# Substitutions in an antibody Fv against a DUF3572 protein

The target, a DUF3572 domain-containing protein from Pacificimonas (possibly one domain of it): MLQSGSQDAQIVALRALTYILTEEKRAARFLSLTGYGVDDLRQAADSPQVQQAVFAFLAGYEPDLLGCAEELDMTPEELAAYAQPDRAEI

The starting antibody Fv: VH: EVQLVESGAEVKKPGASVKVSCKASGYNFLFNAIHWVRQAPGQRLEWMGWILPIIGLTKYSQKFQDRVTITRDTSASTAYMELSSLRSEDTAIYYCARMVSRKSSESPYLSVYVLDYWGQGTLVTVSS VL: QSALTQPASVSGSPGQSITISCTGTSSLMSNRRWLSWFQQHPGKAPKLMLYDASKRPSGVSSRFSGSKSGNTASLTISGLQAEDEADYYCSSSGLFVGVVFGGGTKLTVL

Structure prediction before any mutation:
């Protein structure tokens, strides 16, 4: 079930961020690739920018996408769809 | 070395609140959730909730969600559990425990989350 | 009548092997939830003995082994020693669903 609603995406992004941040090597790679510092995440974890960074991070490395999907009880396809948000505003 | 050091024993009256601290050292506090688990005398272990320190995200047991608040101070590497509206049945030892991620043996993509280090426990006694 | 069922007590003599069972629902024993075993001596915090049903953390004796089949997990202690006398708890955990503990099993070494 693919969903592009902002409330659903915020919930999924926060849970995916939790998955990323609860394993030290995964967390370090996320911070390195995104350029966020710890203070940036503490202040802005629910921001649209971090939300997109989370989905891009998962889409960019299949083992993390698959692991996150399993942890969130989603298919990898459902989770990957969040990296391609609705393009109505383009 | 990993250590979790909890605050000292408390004696409280019914209706009061208690706040137990758990100071962590020897690991990266930000990326390892802290769980709170209590044990009444002669009873089983009972999970209360957890916090992920880096972003302050909490998850509470449905039993306690109306009375428990879990917080942290990242600069002090310390987690807190506050239980309000205390009753005599809240008399228990309150433990904090570190959650660590390990690799699953059944799936290369799954994490296994375990409580590998525990604080020494804080006795909270609720009596008139 | 906990969601994870353990025998209330088990006993054995020094040198024997004993097994403690932990039975749950299919959801509690699913592949997305992780089964652990804890040892607790009187007045002490629980100590992790096994995780992922059968893996030993560093510093835990190879006398402790575990398995899971269907909805039942087992902790086996071989070469039973007096210091093994303690309470033993299984748990089922998941990142977003929290932790469920079994009712505990008192092991007596006779």
């Amino acid at each position: 079930m693919l969903q592009s609603g902002s409330q659903d995406a915020q919930i999924v992004a926060l849970r995916a961020l939790t998955y990323i941040l609860t394993e030290e090597k995964r967390a370090a790679r996320f911070l390195s690739l995104t350029g966020y510092g710890v203070d940036d995440l503490r202040q802005a974890a629910d921001s649209p920018q971090v939300q997109q960074a989370v989905f891009a991070f998962l889409a960019g490395y299949e083992p993390d996408l698959l692991g996150c999907a399993e942890e969130l009880d989603m298919t990898p396809e459902e989770l990957a769809a969040y990296a391609q948000p609705d393009r109505a505003e383009i | 070395e990993v250590q979790l050091v909890e605050s000292g024993a408390e004696v409280k009256k019914p209706g009061a609140s208690v706040k137990v601290s758990c100071k962590a050292s020897g690991y990266n506090f930000l990326f390892n959730a802290i769980h709170w688990v209590r044990q009444a005398p002669g009873q089983r272990l009972e999970w209360m909730g957890w916090i992920l320190p880096i972003i302050g995200l909490t998850k509470y047991s449905q039993k306690f969600q109306d009375r428990v608040t879990i917080t942290r101070d990242t600069s002090a590497s310390t987690a807190y559990m506050e239980l309000s509206s205390l009753r005599s049945e809240d008399t228990a030892i309150y433990y904090c425990a570190r959650m660590v991620s390990r690799k699953s043996s059944e799936s290369p993509y799954l994490s296994v989350y375990v409580l590998d280090y525990w604080g020494q426990g804080t006795l909270v006694t609720v009596s008139s | 009548q906990s969601a994870l069922t353990q025998p209330a007590s088990v006993s054995g003599s020094p040198g024997q092997s004993i097994t403690i069972s932990c039975t749950g629902t299919s959801s509690l024993m699913s592949n997305r939830r992780w089964l652990s075993w804890f040892q607790q001596h009187p007045g002490k915090a629980p100590k992790l003995m096994l995780y992922d049903a059968s893996k030993r953390p560093s510093g835990v004796s190879s006398r402790f082994s575990g398995s899971k089949s269907g909805n039942t997990a087992s902790l086996t202690i071989s070469g039973l020693q007096a210091e093994d006398e303690a309470d033993y708890y299984c748990s089922s955990s998941g990142l977003f669903v929290g932790v469920v503990f079994g009712g505990g099993t008192k092991l007596t070494v006779l």

HC and LC mark the Fv's heavy and light chains; residues without either label belong to the target. Numbering is sequential along each chain.

The site is mostly helical. It offers a hydrophobic surface including Leu14, Leu21 and Val38, the polar residues Thr18, Thr22 and Arg26, and an acidic patch at Glu70 and Glu71. Every structure and outcome here comes from computer prediction rather than experiment.

Each mutant is built on and compared with the working design, the best so far.

## Mutant 1

Q: HC Tyr113 packs against Thr22 and hydrogen-bonds to it, while LC Lys55 has no lasting contact. What happens with histidine in place of HC Tyr113 and glutamate in place of LC Lys55?

A: Predicted binding is about the same, so the starting design stays. HC His113 packs and hydrogen-bonds with Glu71 instead, perhaps an even trade. LC Glu55 makes no steady contact.

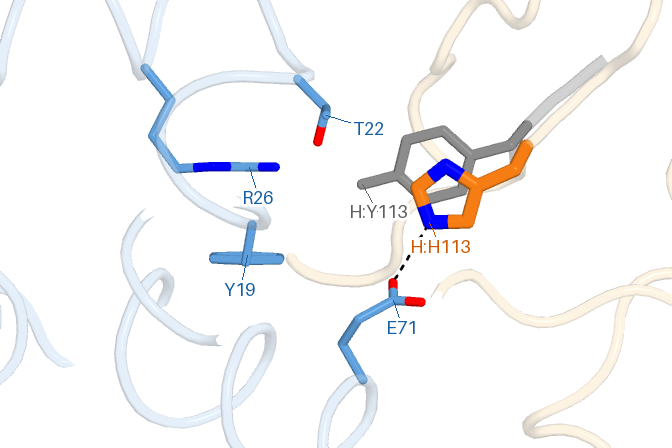
Histidine in place of HC Tyr113 near Thr22 and Glu71, with the old side chain gray, the new orange and target residues blue. Only one of the repeated predictions is pictured each time, with dashes for its possible hydrogen bonds; the discussion ignores those that don't recur across predictions.

## Mutant 2

Q: HC Phe31 rests on Ala27, and HC Tyr113 on Thr22. What follows from valine in place of HC Phe31 and glutamate in place of HC Tyr113?

A: The pair is predicted to diminish binding and is dropped. HC Val31 touches Glu24 and Ala27, while HC Glu113 lies near Glu71. Repulsion between these like charges may contribute, as may losing the aromatic rings.

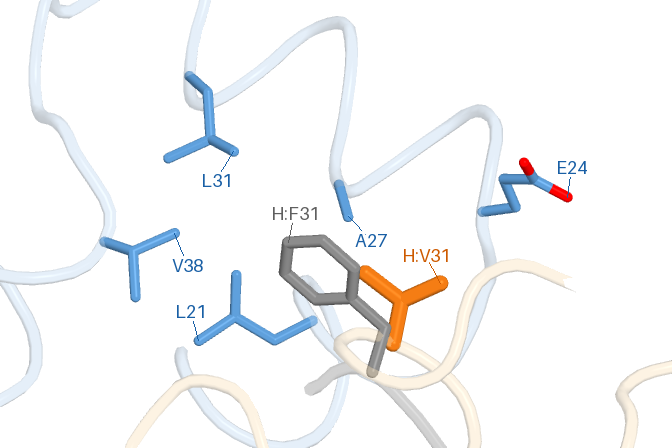
Valine in place of HC Phe31, with Leu21, Glu24, Ala27 and Val38.

## Mutant 3

Q: HC Leu30 packs on Val38, and LC Arg32 forms a salt bridge with Asp73. How do glycine in place of HC Leu30 and tryptophan in place of LC Arg32 fare?

A: Predicted binding holds level, and neither is kept. Both positions lose contact, but neighbors seem to compensate: HC Phe31 reaches Val38, and LC Arg33 pairs with Glu70.

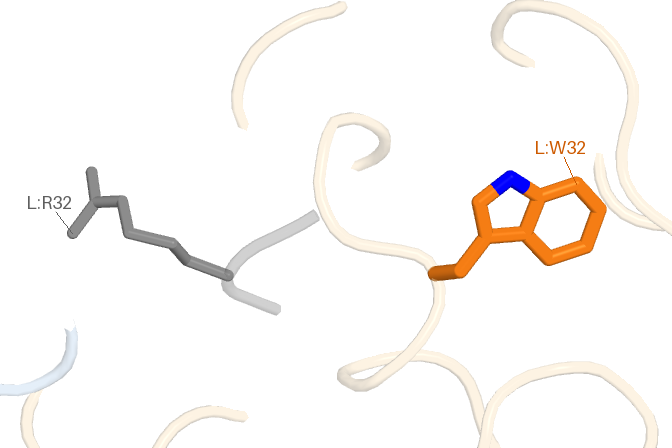
Tryptophan in place of LC Arg32, the old binder overlaid on the new pose, with no target residue near enough to draw.

## Mutant 4

Q: In CDR-H3, HC Tyr109 lies against Pro63 and Leu66, while HC Val114 has no steady contact. What about glycine in place of HC Tyr109 and leucine in place of HC Val114?

A: This mutant is predicted to bind more tightly and becomes the working design. The HC Gly109 backbone hydrogen-bonds to Tyr19 and Arg26, and HC Pro108 takes over on Pro63. Glycine's flexibility may let the loop settle closer, though HC Leu114 could help without touching the target.

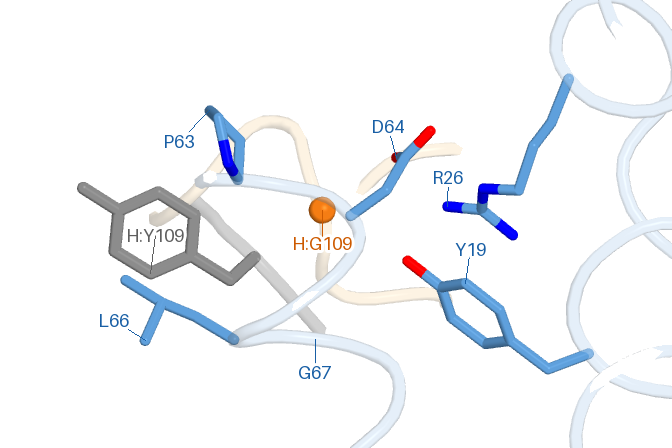
Glycine in place of HC Tyr109, with Tyr19, Arg26, Pro63 and Leu66.

## Mutant 5

Q: HC Tyr113 now packs against Glu71. What does leucine in place of HC Tyr113 do?

A: The mutant is predicted to bind more weakly, so tyrosine stays. Leucine makes no lasting contact, probably because it lacks the ring's reach and has no polar group to offer an acid.

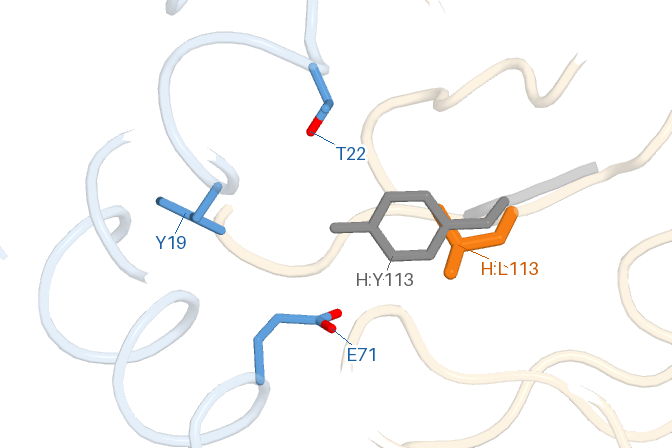
Leucine in place of HC Tyr113, with Tyr19, Thr22 and Glu71.

## Mutant 6

Q: In CDR-H2, HC Leu52 covers Thr18 and Thr22, and HC Leu57 covers Leu14 and Arg15. What comes of methionine in place of HC Leu52 and asparagine in place of HC Leu57?

A: Little changes in predicted binding, and both leucines remain. HC Met52 packs on Leu21 and Thr22, and HC Asn57 hydrogen-bonds to Thr18, which may offset the packing given up.

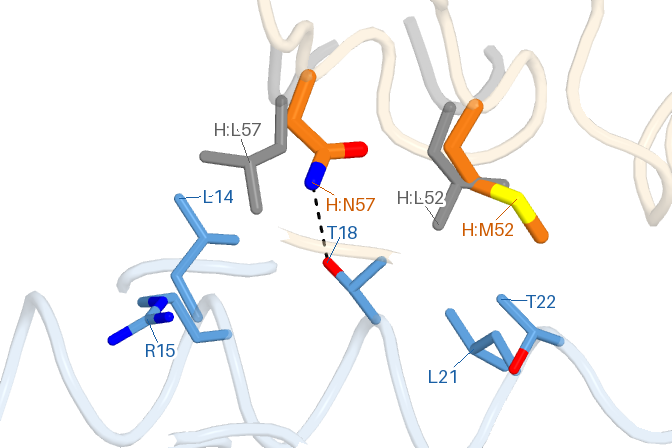
Methionine in place of HC Leu52 and asparagine in place of HC Leu57, with Leu14, Thr18, Leu21 and Thr22.

## Mutant 7

Q: LC Arg32, in CDR-L1, now makes its salt bridge with Glu70. What is the effect of proline in place of LC Arg32?

A: Proline is predicted to boost binding and joins the working design. It has no steady contact itself, but LC Arg33 now pairs with Glu70 and Glu71, and LC Leu95 packs on Thr18. Proline's restricted backbone may aim the neighboring arginine at the acidic patch.

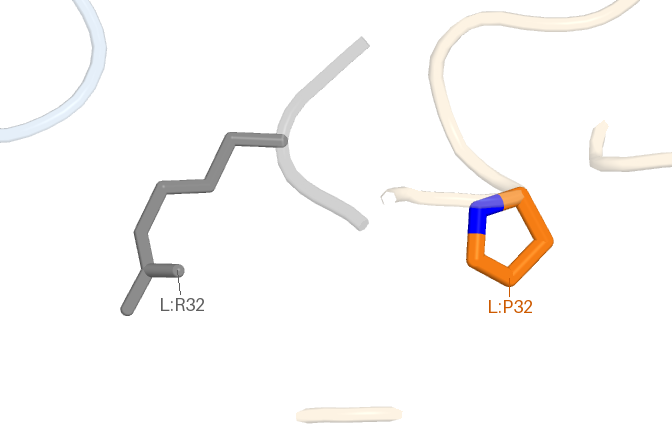
Proline in place of LC Arg32, the old binder overlaid on the new pose, with no target residue within drawing range.

## Mutant 8

Q: HC Ser111 hydrogen-bonds to Arg26. How does aspartate in place of HC Ser111 compare?

A: The prediction is essentially unchanged, and serine stays. Aspartate forms a salt bridge with Arg26, but HC Gly109 loses its backbone hydrogen bonds and HC Lys103 comes near Arg26, a like charge. These effects plausibly cancel.

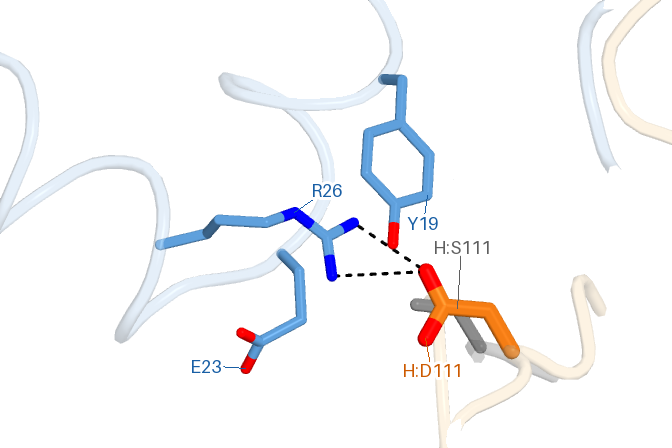
Aspartate in place of HC Ser111, with Tyr19, Glu23 and Arg26.

## Mutant 9

Q: HC Ser111 bonds to Arg26, and LC Phe96, in CDR-L3, packs on Arg15, Thr18 and Leu72. What results from alanine in place of HC Ser111 and glycine in place of LC Phe96?

A: The mutant is predicted to bind far more weakly and is discarded. No reliable binding arrangement emerges, so its contacts cannot be read. Removing a large ring from the interface is the likelier cause, but the substitutions are not tested separately.

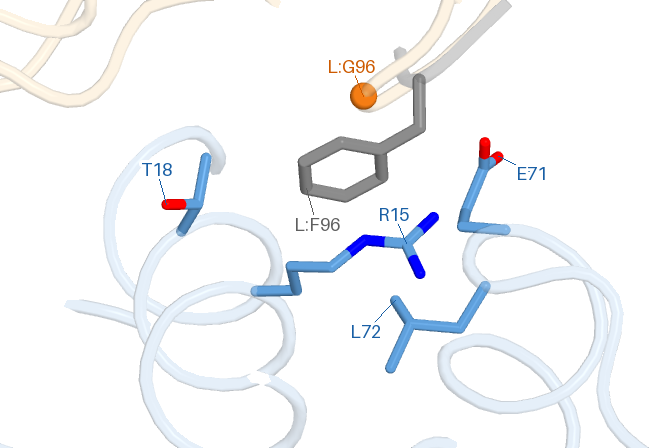
Glycine in place of LC Phe96, overlaid on the earlier design's pose, with Arg15, Thr18, Glu71 and Leu72.

## Mutant 10

Q: HC Arg102 has no regular partner on the target. What happens with leucine in place of HC Arg102?

A: Predicted binding is similar, and arginine is retained. Leucine only grazes Glu23, and the Arg26 hydrogen bond shifts from HC Gly109 to HC Pro108. This side chain seems peripheral.

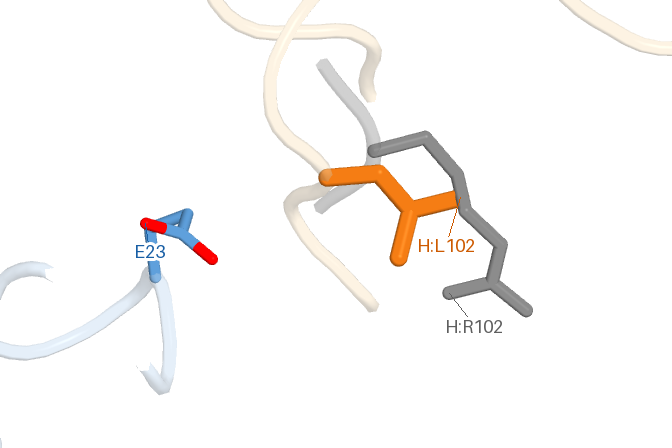
Leucine in place of HC Arg102, beside Glu23.

## Mutant 11

Q: Neither HC Ala33, in CDR-H1, nor HC Ser107 steadily touches the target. What do leucine in place of HC Ala33 and asparagine in place of HC Ser107 bring?

A: Together they are predicted to boost binding, and both enter the working design. HC Leu33 packs on Thr22, and HC Tyr113 gains a hydrogen bond to Glu71. Leucine may fill space that alanine leaves empty, although an indirect contribution from HC Asn107, which makes no lasting contact, remains possible.

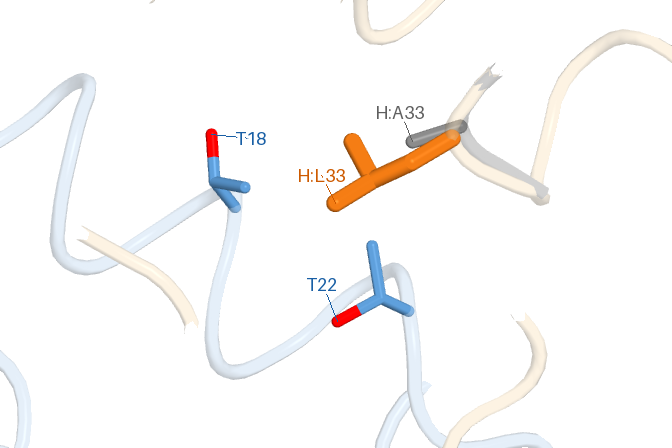
Leucine in place of HC Ala33, with Thr18 and Thr22.

## Mutant 12

Q: HC Arg102 now brushes Glu23, and HC Ser111 brushes Arg26 and Glu71. What about leucine in place of HC Arg102 with aspartate in place of HC Ser111?

A: The pair leaves predicted binding where it is and is set aside. HC Leu102 stays marginal. HC Asp111 packs on Glu23 and pairs with Arg26, apparently at the cost of HC Pro108's backbone bond to that arginine.

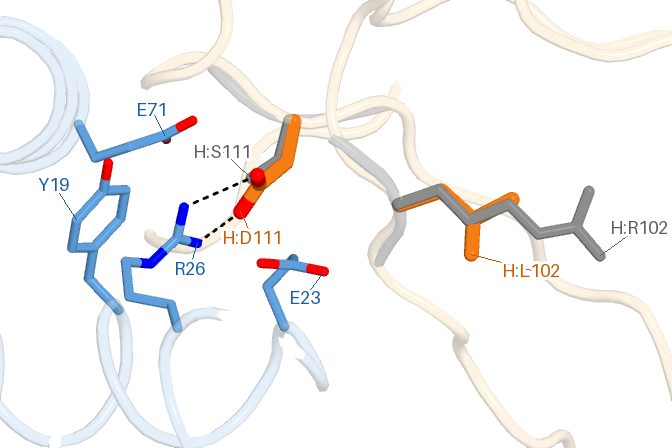
Aspartate in place of HC Ser111 and leucine in place of HC Arg102, with Glu23, Arg26 and Glu71.

## Mutant 13

Q: HC Phe31 now sits against Leu21, Leu31 and Val38. How does asparagine in place of HC Phe31 fare?

A: This single substitution is predicted to diminish binding sharply, so phenylalanine stays. Asparagine only skims Leu21, Thr22 and Ala27. A small polar amide probably cannot cover the hydrophobic patch that the ring buries.

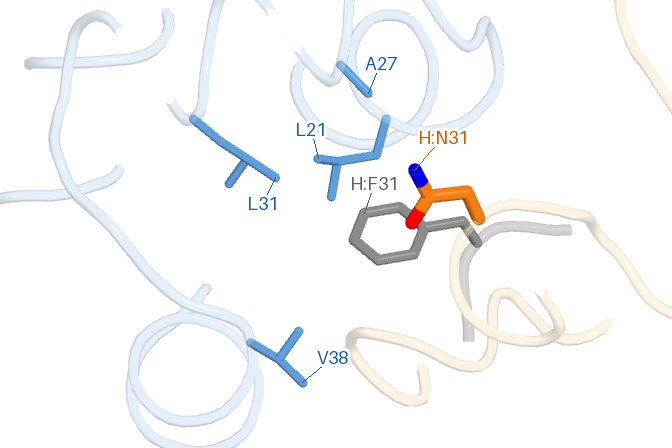
Asparagine in place of HC Phe31, with Leu21, Ala27, Leu31 and Val38.

## Mutant 14

Q: HC Tyr113 both packs and hydrogen-bonds with Glu71. What follows from threonine in place of HC Tyr113?

A: With threonine, the Fv is predicted to bind more weakly, and the mutant is dropped. The position loses contact, and HC Leu33 and HC Leu52 come off Thr22. Threonine has a hydroxyl but seems too short to deliver it to Glu71.

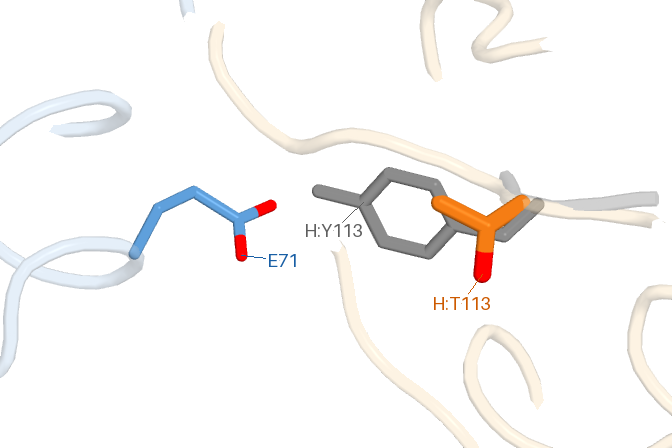
Threonine in place of HC Tyr113, with Glu71.

## Mutant 15

Q: HC Ser111 lightly touches Arg26 and Glu71, while LC Val97 has no steady contact. What comes of aspartate in place of HC Ser111 and alanine in place of LC Val97?

A: No clear change is predicted, and neither is kept. LC Ala97 stays out of contact. HC Asp111 again pairs with Arg26, a gain perhaps offset as HC Pro108 loses Arg26 and HC Leu110 leaves Glu70.

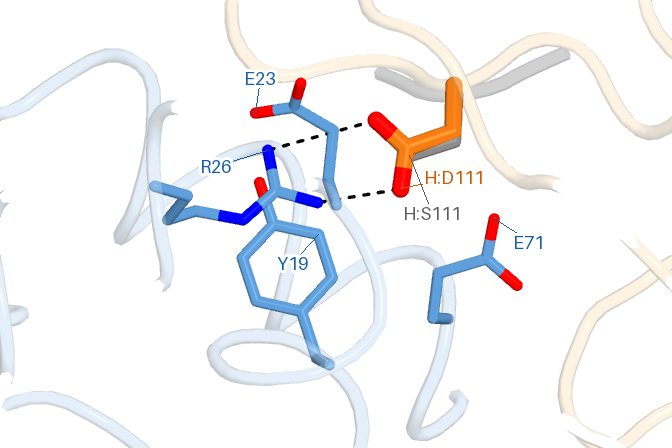
Aspartate in place of HC Ser111, with Glu23, Arg26 and Glu71.

## Mutant 16

Q: HC Ser101 packs on Glu23, and HC Tyr113 bonds to Glu71. What is the effect of asparagine in place of HC Ser101 and phenylalanine in place of HC Tyr113?

A: The combination is predicted to diminish binding and is rejected. HC Asn101 packs and hydrogen-bonds with Thr22. HC Phe113 still rests on Glu71 but cannot hydrogen-bond to it. The missing hydroxyl is a plausible cause, though asparagine may share responsibility.

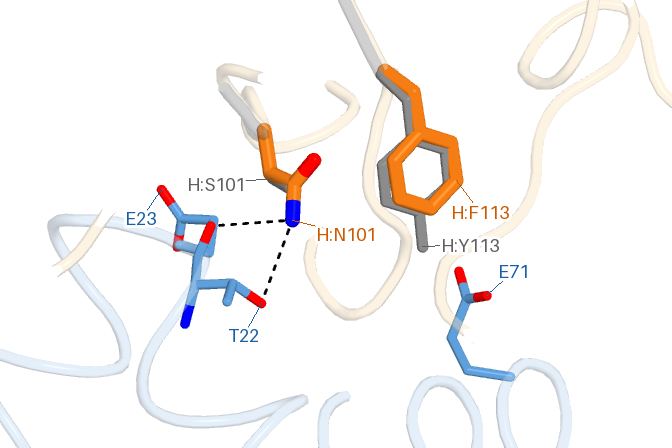
Asparagine in place of HC Ser101 and phenylalanine in place of HC Tyr113, with Thr22, Glu23 and Glu71.

## Mutant 17

Q: HC Leu33 packs on Thr22, and HC Ser111 grazes Arg26 and Glu71. How do threonine in place of HC Leu33 and aspartate in place of HC Ser111 compare?

A: The mutant is predicted to bind more weakly, so the working design stands. HC Thr33 hardly reaches Thr22, HC Phe31 loses Val38, and HC Asp111 forms its usual salt bridge. Since that aspartate makes little difference elsewhere, losing leucine's bulk is the likelier explanation.

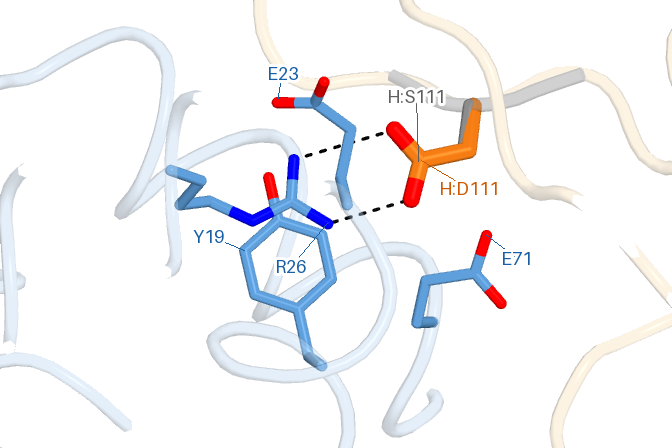
Aspartate in place of HC Ser111, shown with Tyr19, Glu23, Arg26 and Glu71.

## Mutant 18

Q: HC Leu57 lies on Leu14 and Arg15, and the HC Gly109 backbone bonds to Tyr19. What happens with valine in place of HC Leu57 and tyrosine in place of HC Gly109?

A: Predicted binding comes out about even, and neither is adopted. HC Val57 keeps Leu14, and HC Tyr109 returns to Pro63 and Leu66. That packing may balance the hydrogen bonds lost to Tyr19, Arg26 and Glu71, which cautions against crediting glycine alone for mutant 4.

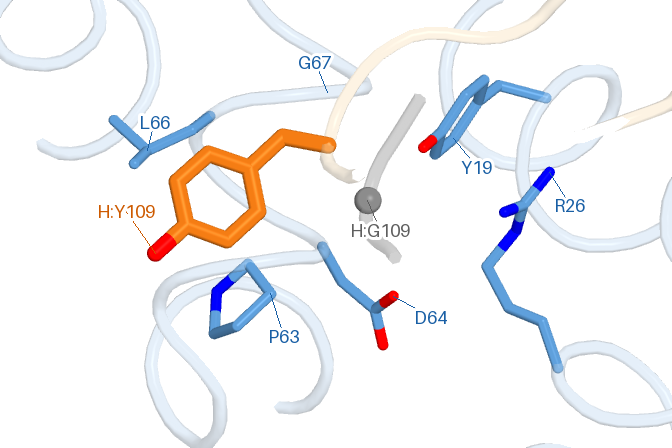
Tyrosine in place of HC Gly109, with Tyr19, Arg26, Pro63 and Leu66.

## The final design

The best design is mutant 11: VH: EVQLVESGAEVKKPGASVKVSCKASGYNFLFNLIHWVRQAPGQRLEWMGWILPIIGLTKYSQKFQDRVTITRDTSASTAYMELSSLRSEDTAIYYCARMVSRKSSENPGLSVYLLDYWGQGTLVTVSS VL: QSALTQPASVSGSPGQSITISCTGTSSLMSNPRWLSWFQQHPGKAPKLMLYDASKRPSGVSSRFSGSKSGNTASLTISGLQAEDEADYYCSSSGLFVGVVFGGGTKLTVL

It carries HC Leu33, HC Asn107, HC Gly109, HC Leu114 and LC Pro32. Its interface is modelled with confidence, and it is predicted to bind far more tightly than the starting design.

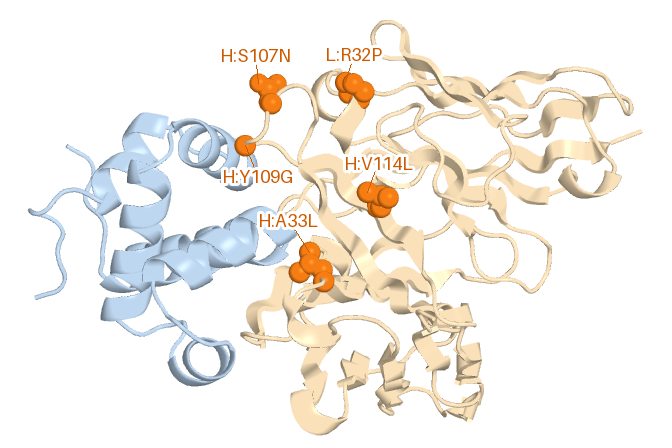
The final complex, target pale blue and binder pale orange, with side chains that differ from the start as orange spheres.

## What this target wants

The predictions favor bulky hydrophobic side chains on the target's helices: HC Phe31 against Leu21, Leu31 and Val38, probably HC Leu33 against Thr22, and probably LC Phe96 against Arg15, Thr18 and Leu72. At the acidic patch they favor LC Arg33 with proline just before it, and a ring that can donate a hydrogen bond at HC 113, where tyrosine is kept and histidine appears tolerated.

HC 52, 57, 102 and 109 appear more forgiving, and a salt bridge from HC 111 to Arg26 brings no predicted gain. The predictions argue against shrinking the hydrophobic anchors or making them polar, and against short, aliphatic or probably acidic side chains at HC 113, facing Glu71.